# Recognition of sigma-24 by a helical minibinder

A phenylalanine lies on a helix of the Streptomyces RNA polymerase subunit sigma-24, forming a hydrophobic patch with a nearby tryptophan and isoleucine. The site also takes in several basic side chains and a second patch of proline, isoleucine, tyrosine and valine.

Target sequence: MPQLTRFLVRIGATPFEAADAAHEAFTVAIERWDSIREPRAWLRKVAHRCYLRQTGQRDTPYDPVPDRPGGTCPIAYVTLKEGNQRVLNALAKLPPLQRHVMAWAQDGFTDREIAQALGMREAAVRKNRSRARLRLQQTLVEETGGRDE

Starting minibinder, 92 residues: SLEELIKIAEEIAKDLDPERADRLMEGVKYLKEALEGASPEDAKEIMAYSSSFIRTAERAYKASRKAKELFLEEFLDDFIEVPKAFIERNKQ

Folding the sequences together gives this model.
């Protein structure tokens, strides 16, 4: 199943930041539940906004590669498993917009849904997704035969 | 406290389909086991995370059936896997 915290880690949040933003977004959703038509997309949009606000003035995605070797962040043990780490490293090498588009695409959203969420034209989403996919394939193949998604 | 969290989880499980109820209670089982083996620092972190999950699930449950379903879809796997990962680390 897609996981909101993993989506945030894919776009650059640390596991701690991702957990905080995801829970805040869901708290907001509970208060206005009956007005939300597409909850999965809505949660990702709001969680991303919560993440940016909580991390303050950062304009670029944070590198999702963990720089804290620490056993005190419980969600990190789930989100940073060895296989996930290779994919996260590859995502971190993408330009920010390509990375964001791919984070949505990996959760099964269509180009139209992504375009609405990001305020882009569908053609631009298709272009960014295609480029992101190609770069991920190259990175994962070069790094020991890992498979691109 | 752990006892309070377990009671809340049990009440939530009563209203779930059997598969999700079993998974929620599996998470409770792993939480209990992880706390038994945890250092004081780790126990604090595990409890903070699990308390946040269970209390948010309770709020979603009270809000609507659909909110509960979405919350579990997005968060239940993490609730199970976090304490499980601590247990696996400590089995060394």
């Amino acid at each position: 199943m897609p996981q909101l915290t993993r989506f945030l880690v894919r776009i650059g949040a640390t596991p701690f930041e991702a957990a905080d933003a995801a829970h805040e977004a869901f708290t907001v959703a509970i208060e206005r539940w009956d007005s939300i038509r597409e909850p999965r997309a809505w949660l990702r949009k709001v969680a991303h906004r919560c993440y940016l606000r909580q991390t303050g003035q950062r304009d670029t995605p944070y590198d999702p590669v963990p720089d804290r070797p620490g056993g005190t962040c419980p969600i990190a043990y789930v989100t940073l498993k060895e296989g996930n780490q290779r994919v996260l490293n590859a995502l971190a090498k993408l330009p920010p917009l390509q990375r964001h588009v791919m984070a949505w695409a990996q959760d099964g959203f269509t180009d139209r849904e992504i375009a609405q969420a990001l305020g882009m034209r569908e053609a631009a989403v298709r272009k960014n997704r295609s480029r992101a996919r190609l770069r991920l394939q190259q990175t994962l193949v070069e790094e020991t035969g890992g498979r691109d998604e | 406290s752990l006892e309070e969290l377990i009671k809340i989880a049990e009440e939530i499980a009563k209203d779930l389909d059997p598969e999700r109820a079993d998974r929620l209670m599996e998470g409770v089982k792993y939480l209990k086991e992880a706390l038994e083996g945890a250092s004081p620092e780790d126990a604090k972190e595990i409890m903070a995370y699990s308390s946040s999950f269970i209390r948010t699930a309770e709020r979603a449950y009270k809000a609507s059936r659909k909110a509960k379903e979405l919350f579990l879809e997005e968060f239940l796997d993490d609730f199970i896997e976090v304490p499980k990962a601590f247990i696996e680390r400590n089995k060394q």

All structures and binding effects here are computed rather than measured, and may be mistaken.

At the start, binder helix 4 lays Leu70, Phe71 and Phe75 against target Phe26, and Val82 and Phe86 against target Pro74, while binder helix 3 touches both patches. Each round mutates the reference, the best design so far, and its mutations are kept only if the variant ranks better.

Round 1. S39D/E81N/A85E ranks level with the starting design. Binder Glu85 keeps alanine's contact with target Tyr77, reaches target Val78 and forms a salt bridge with target Lys81. Binder Asn81 rests on that valine as the glutamate did, and loop position 39 has no lasting contact in either form. The new charge pair brings no net gain in this combination.

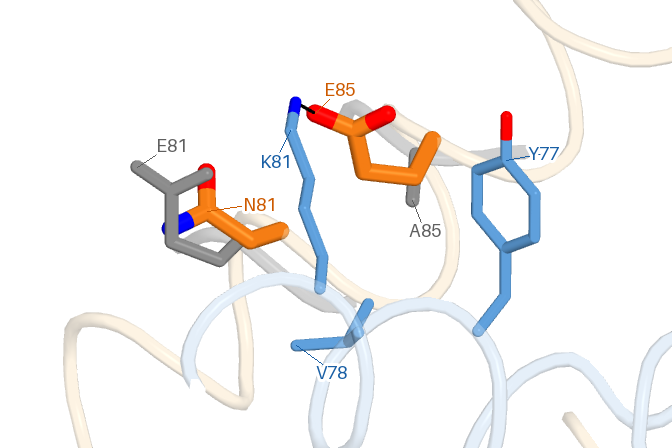
A85E and E81N beside target Tyr77, Val78 and Lys81, with old side chains gray, new ones orange and target residues blue. Dashes in these pictures mark polar contacts in a single prediction; a bond that most other predictions lack is treated as absent in the text.

Round 2. A60F leaves the ranking about the same. Binder Ala60 touches target Ile30, and phenylalanine extends to target Phe26 as well. There appears to be room for a ring here, but little reward for it.

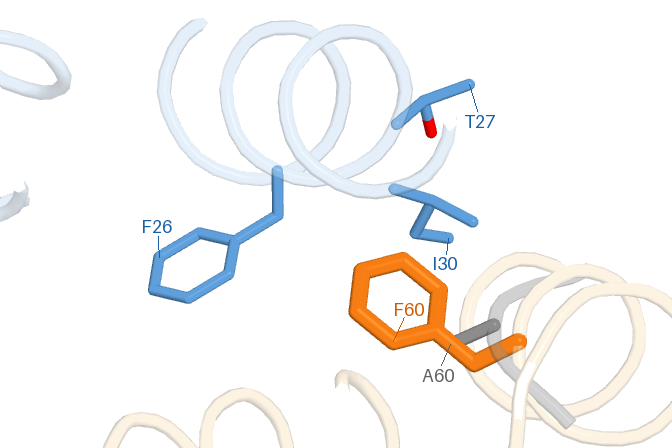
A60F near target Phe26, Thr27 and Ile30, with the old binder laid onto the new pose.

Round 3. L70M is predicted to bind about as well as the reference. Binder Leu70 sits among target Phe26, Trp33, Pro39 and Leu43, and methionine retains all but Leu43. A flexible hydrophobic chain of similar size seems an adequate substitute.

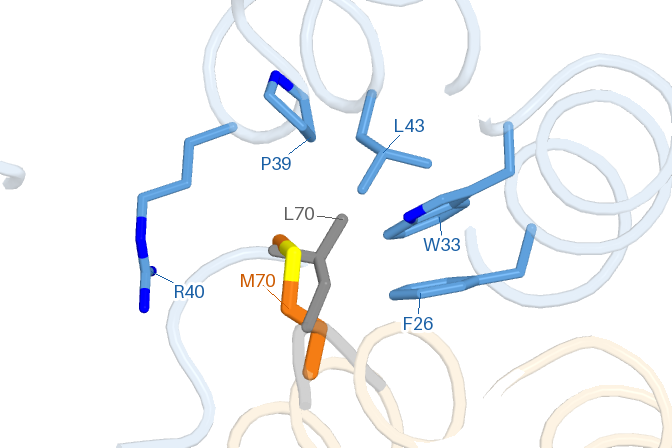
L70M among target Phe26, Trp33, Pro39 and Leu43.

Round 4. S52N/A67V/A85E ranks better and becomes the reference. Where binder Ala67 met only target Trp33, valine also meets Phe26 and Ile30. Binder Asn52 leans on target His23 in place of serine's hydrogen bond, and binder Glu85 again pairs with target Lys81. Fuller coverage of the hydrophobic patch by the branched valine is a plausible cause, although no mutation is tested alone.

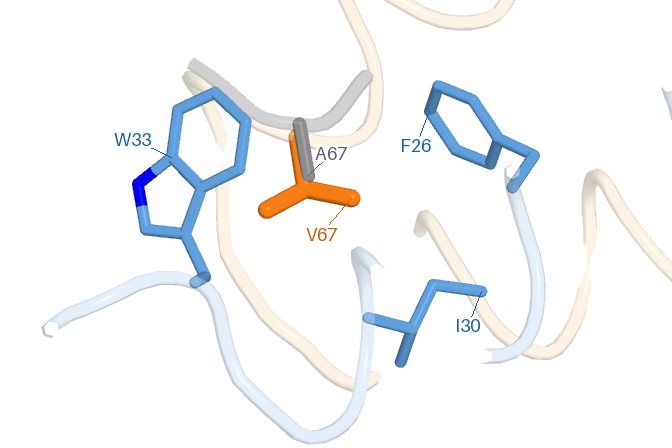
A67V beside target Phe26, Ile30 and Trp33.

Round 5. E45Y/V67A/E85D comes out far behind in the prediction. No reliable complex emerges, so only the old contacts can be read. Binder Glu45 lay against target Phe16 and Pro74, binder Val67 covered the aromatic patch, and binder Glu85 paired with target Lys81. Shortening the latter two side chains may weaken both packing and charge pairing, but the bulky tyrosine could also be responsible.

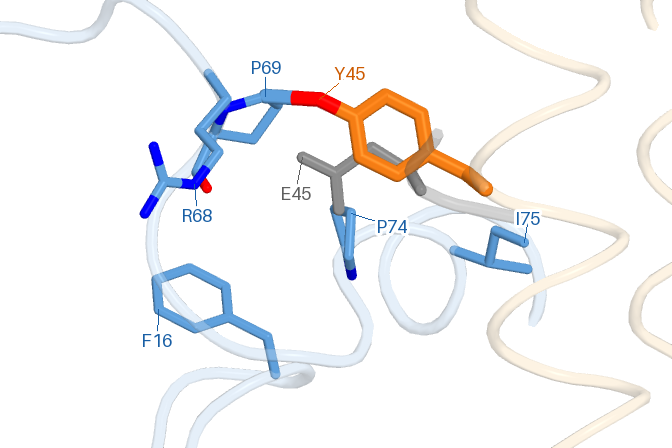
E45Y with target Phe16, Pro74 and Ile75.

Round 6. Y49K/F53H/F86L ranks far worse. In the reference, binder Tyr49 rests on target Ile75, binder Phe86 rests on target Tyr77, and binder Phe53 grazes target His23. The variant cannot be placed with confidence. Exchanging these rings for charged, more polar or smaller groups probably erodes the binder's nonpolar face.

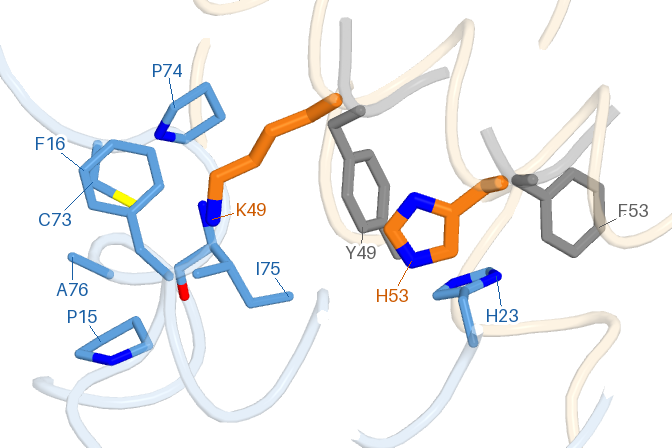
Y49K and F53H near target His23, Pro74 and Ile75, with the variant laid onto the earlier design's pose.

Round 7. A60W/D77L/E85V is predicted to bind much worse. Its binding geometry is uncertain, but valine cannot maintain the salt bridge from binder Glu85 to target Lys81. Binder Ala60 and Asp77 had only glancing contacts. Tryptophan may be too large where phenylalanine was tolerated, though its effect cannot be separated from the loss of the acids.

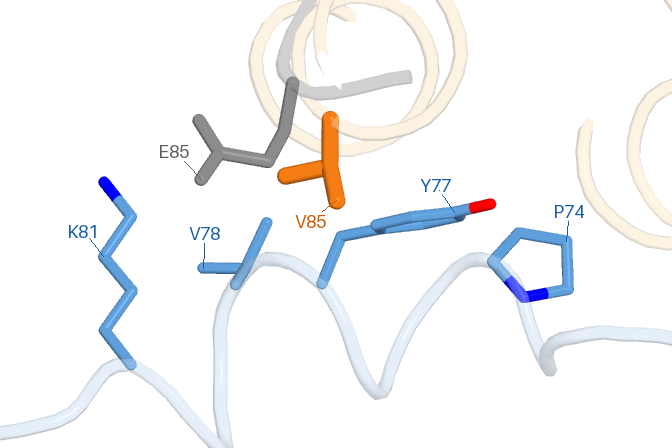
E85V near target Tyr77, Val78 and Lys81, with the variant superposed on the earlier design's pose.

Round 8. E45Q/K66L/R89D falls far behind in the prediction. Binder Lys66 and Arg89 had lain against target Trp33 and Tyr77 respectively, and binder Glu45 against target Phe16 and Pro74. Long basic side chains suit aromatic faces, and leucine and aspartate may replace them poorly. Without a dependable model of the complex, this remains conjecture.

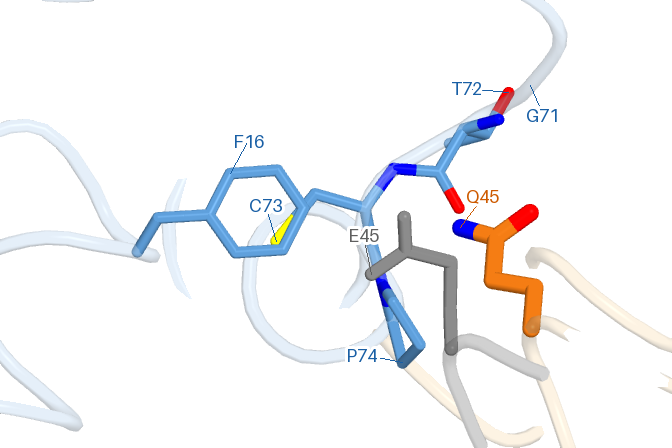
E45Q near target Phe16, Thr72 and Pro74, with the variant placed on the earlier design's pose.

Round 9. V67H/E85Y/R89W ranks much worse. Histidine puts a polar ring where binder Val67 met target Phe26, Ile30 and Trp33. The other mutations put large rings at positions that both touched target Tyr77, and remove the partner of target Lys81. Crowding and mismatched polarity are possible causes, but the variant's placement is too uncertain to tell.

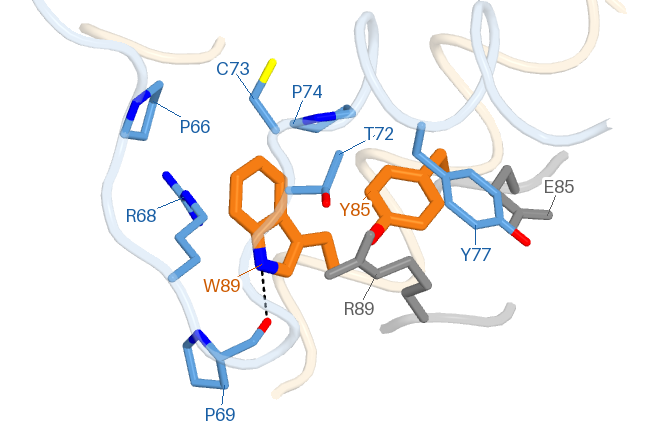
E85Y and R89W with target Pro69, Pro74 and Tyr77.

Round 10. E41V/I46L/R59F is predicted to bind worse. Binder Arg59 touched target Thr27 and formed a salt bridge with target Glu31, and phenylalanine trades these for contact with target Ile30. Binder Val41 only skims target Gly70, on which the glutamate rested, and position 46 stays marginal. The new hydrophobic contact may not repay these losses.

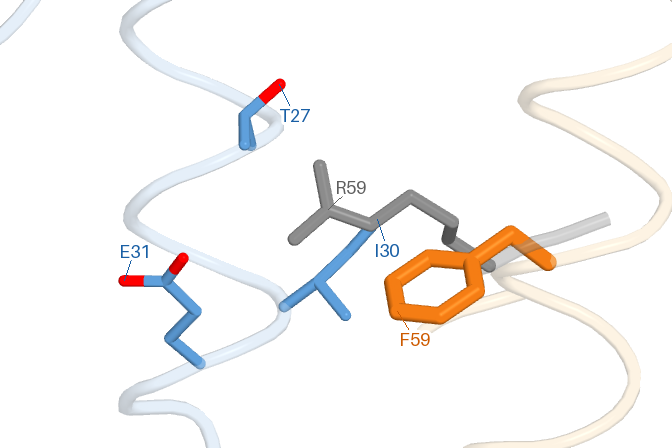
R59F beside target Thr27, Ile30 and Glu31.

Round 11. E45P/A63V/D77E comes out ahead in the prediction and becomes the reference. Binder Pro45 keeps target Pro74 but leaves Phe16, and binder Val63, like the alanine, hardly reaches target Ile30. The longer binder Glu77 settles against target Gln3. Binder Glu73 and Phe75 gain backbone hydrogen bonds with that glutamine, and binder Glu74 gains packing against target Leu4, while binder Asn52 slips off target His23. A closer fit to the target's N-terminal segment may explain the combined gain.

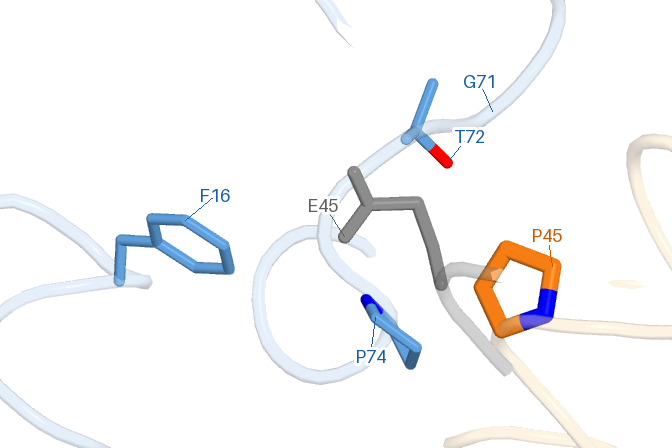
E45P beside target Phe16, Thr72 and Pro74.

Round 12. V67I/L70M/L76Q ranks far worse. Binder Val67 and Leu70 had shared target Phe26 and Trp33, while binder Leu76 only brushed target Gln3. The variant yields no trustworthy arrangement. Since methionine alone was tolerated in round 3, suspicion falls on the larger isoleucine, its fit beside methionine, or an effect of glutamine on the binder's own packing.

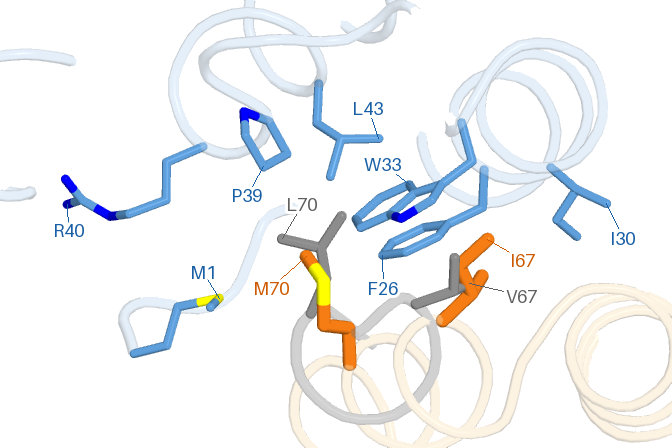
L70M and V67I with target Phe26, Ile30, Trp33 and Leu43.

Round 13. I12V/E36K/M47L makes no appreciable difference to the ranking. None of these binder positions, on helices 1, 2 and 3, holds a persistent contact with the target before or after, which fits the neutral result.

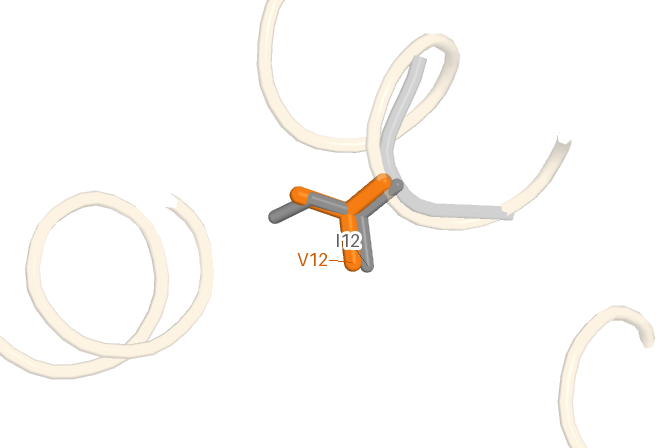
I12V, with no target residue close enough to be drawn.

Round 14. K66E comes out about even in the prediction. Binder Glu66 lies on target Trp33 as lysine did, although the backbone hydrogen bonds of binder Glu73 and Phe75 with target Gln3 disappear. The tolerated charge reversal suggests that this position uses its methylene groups more than its charge.

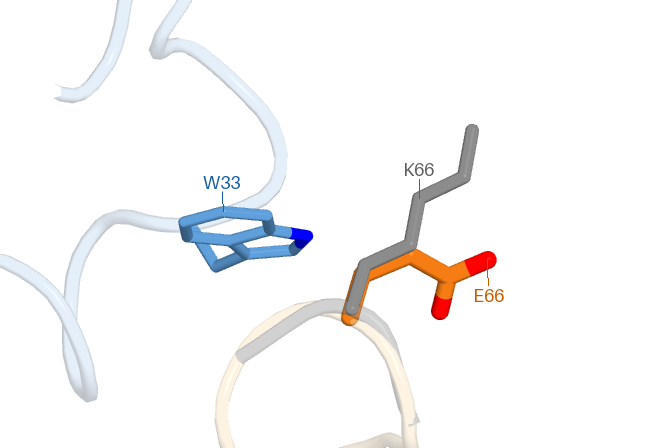
K66E beside target Trp33.

Round 15. P45A/F71Y/E85A ranks worse. Binder Ala45 retains target Pro74 and adds Thr72, while binder Tyr71 retains target Phe26 and adds a hydrogen bond to His23. Binder Ala85, however, cannot pair with target Lys81. Among other shifts, binder Glu81 loses the salt bridge to target Arg6 that it makes in the current reference. The lost charge pairs may outweigh the additions.

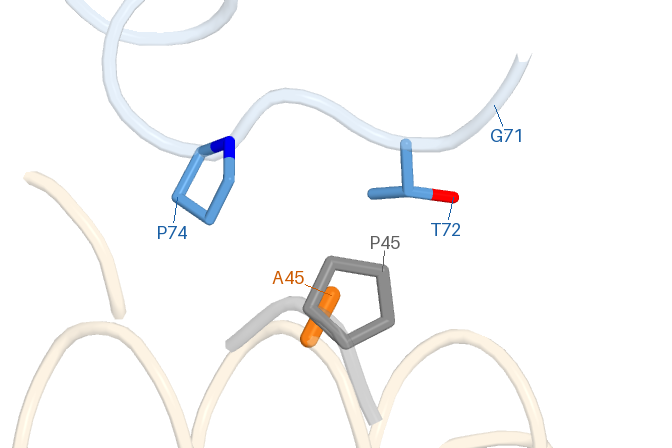
P45A beside target Gly71, Thr72 and Pro74.

Round 16. E81D is predicted to bind better and becomes the reference. Binder Asp81 preserves the salt bridge with target Arg6 and adds contact with target Val78, while binder Glu77 gains a backbone hydrogen bond with target Gln3. Here the gain belongs to a single mutation. The shorter acid perhaps holds the same charge pair with less flexibility and a closer fit.

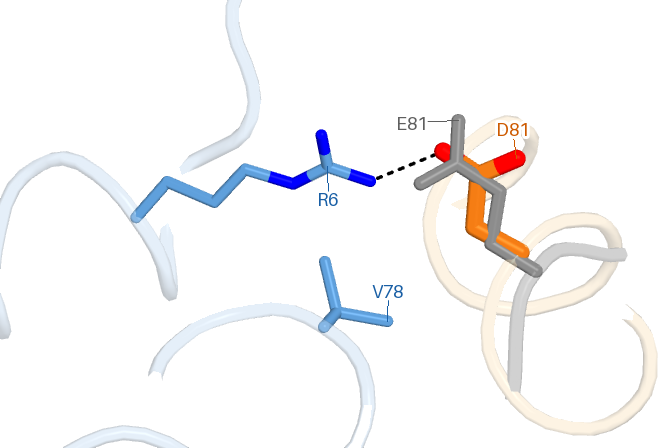
E81D beside target Arg6 and Val78.

Round 17. A9V/R59K/D81N comes out far behind in the prediction. Binder Asn81, similar in shape to aspartate but uncharged, loses the salt bridge with target Arg6 and scarcely reaches target Val78. Binder Glu73 and Glu77 lose backbone hydrogen bonds with target Gln3, although binder Arg89 gains a bond to the backbone of target Tyr77. Binder position 9 has no stable contact and position 59 is marginal, so the missing charge is the likeliest cause, though unproven. Asparagine was tolerated in round 1, when position 81 had no salt bridge to lose.

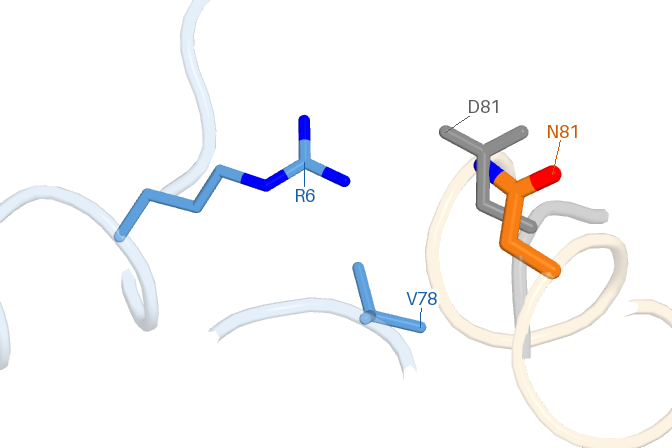
D81N beside target Arg6 and Val78.

The best design overall is that of round 16. It carries E45P/S52N/A63V/A67V/D77E/E81D/A85E, ranks far better than the start, and has a confidently predicted interface.

Final sequence: SLEELIKIAEEIAKDLDPERADRLMEGVKYLKEALEGASPEDAKPIMAYSSNFIRTAERAYKVSRKVKELFLEEFLEDFIDVPKEFIERNKQ

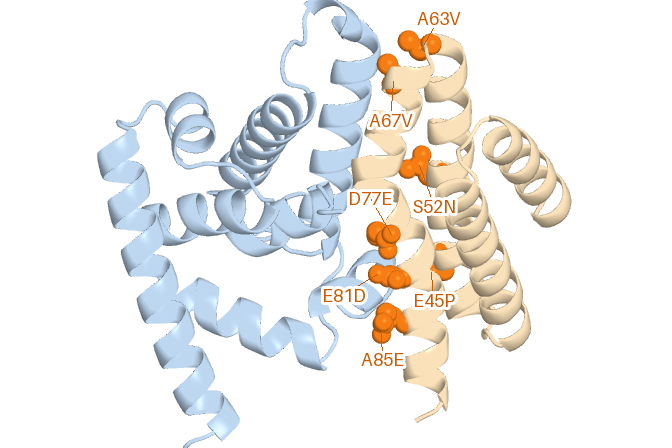
The whole final complex, with the target pale blue, the binder pale orange and side chains that differ from the start as orange spheres.

The predictions favor a binder whose helix 4 combines fitted hydrophobic side chains with well-placed acids. Binder Val67, Leu70, Phe71 and Phe75 cover the patch around target Phe26, with a small branched residue at 67 and a medium nonpolar one at 70. At the second patch, binder Pro45, Tyr49 and Val82 meet target Pro74, while the ring of binder Phe86 and the long chain of binder Arg89 lie on target Tyr77.

Among the acids, binder Glu73 and Glu74 pair with target Arg40, the latter also with target Arg44. Binder Asp78 and Asp81 pair with target Arg6, binder Glu85 pairs with target Lys81, and binder Glu77 lies along target Gln3. The clearest single preference is for aspartate over glutamate at binder position 81.

The predictions disfavor combinations that remove the salt bridges at binder positions 81 or 85, replace Val67, or strip the aromatic residues at 49, 53 and 86, although the individual contributions remain unresolved. Extra bulk at position 60 and the tested changes away from the interface offer no predicted advantage.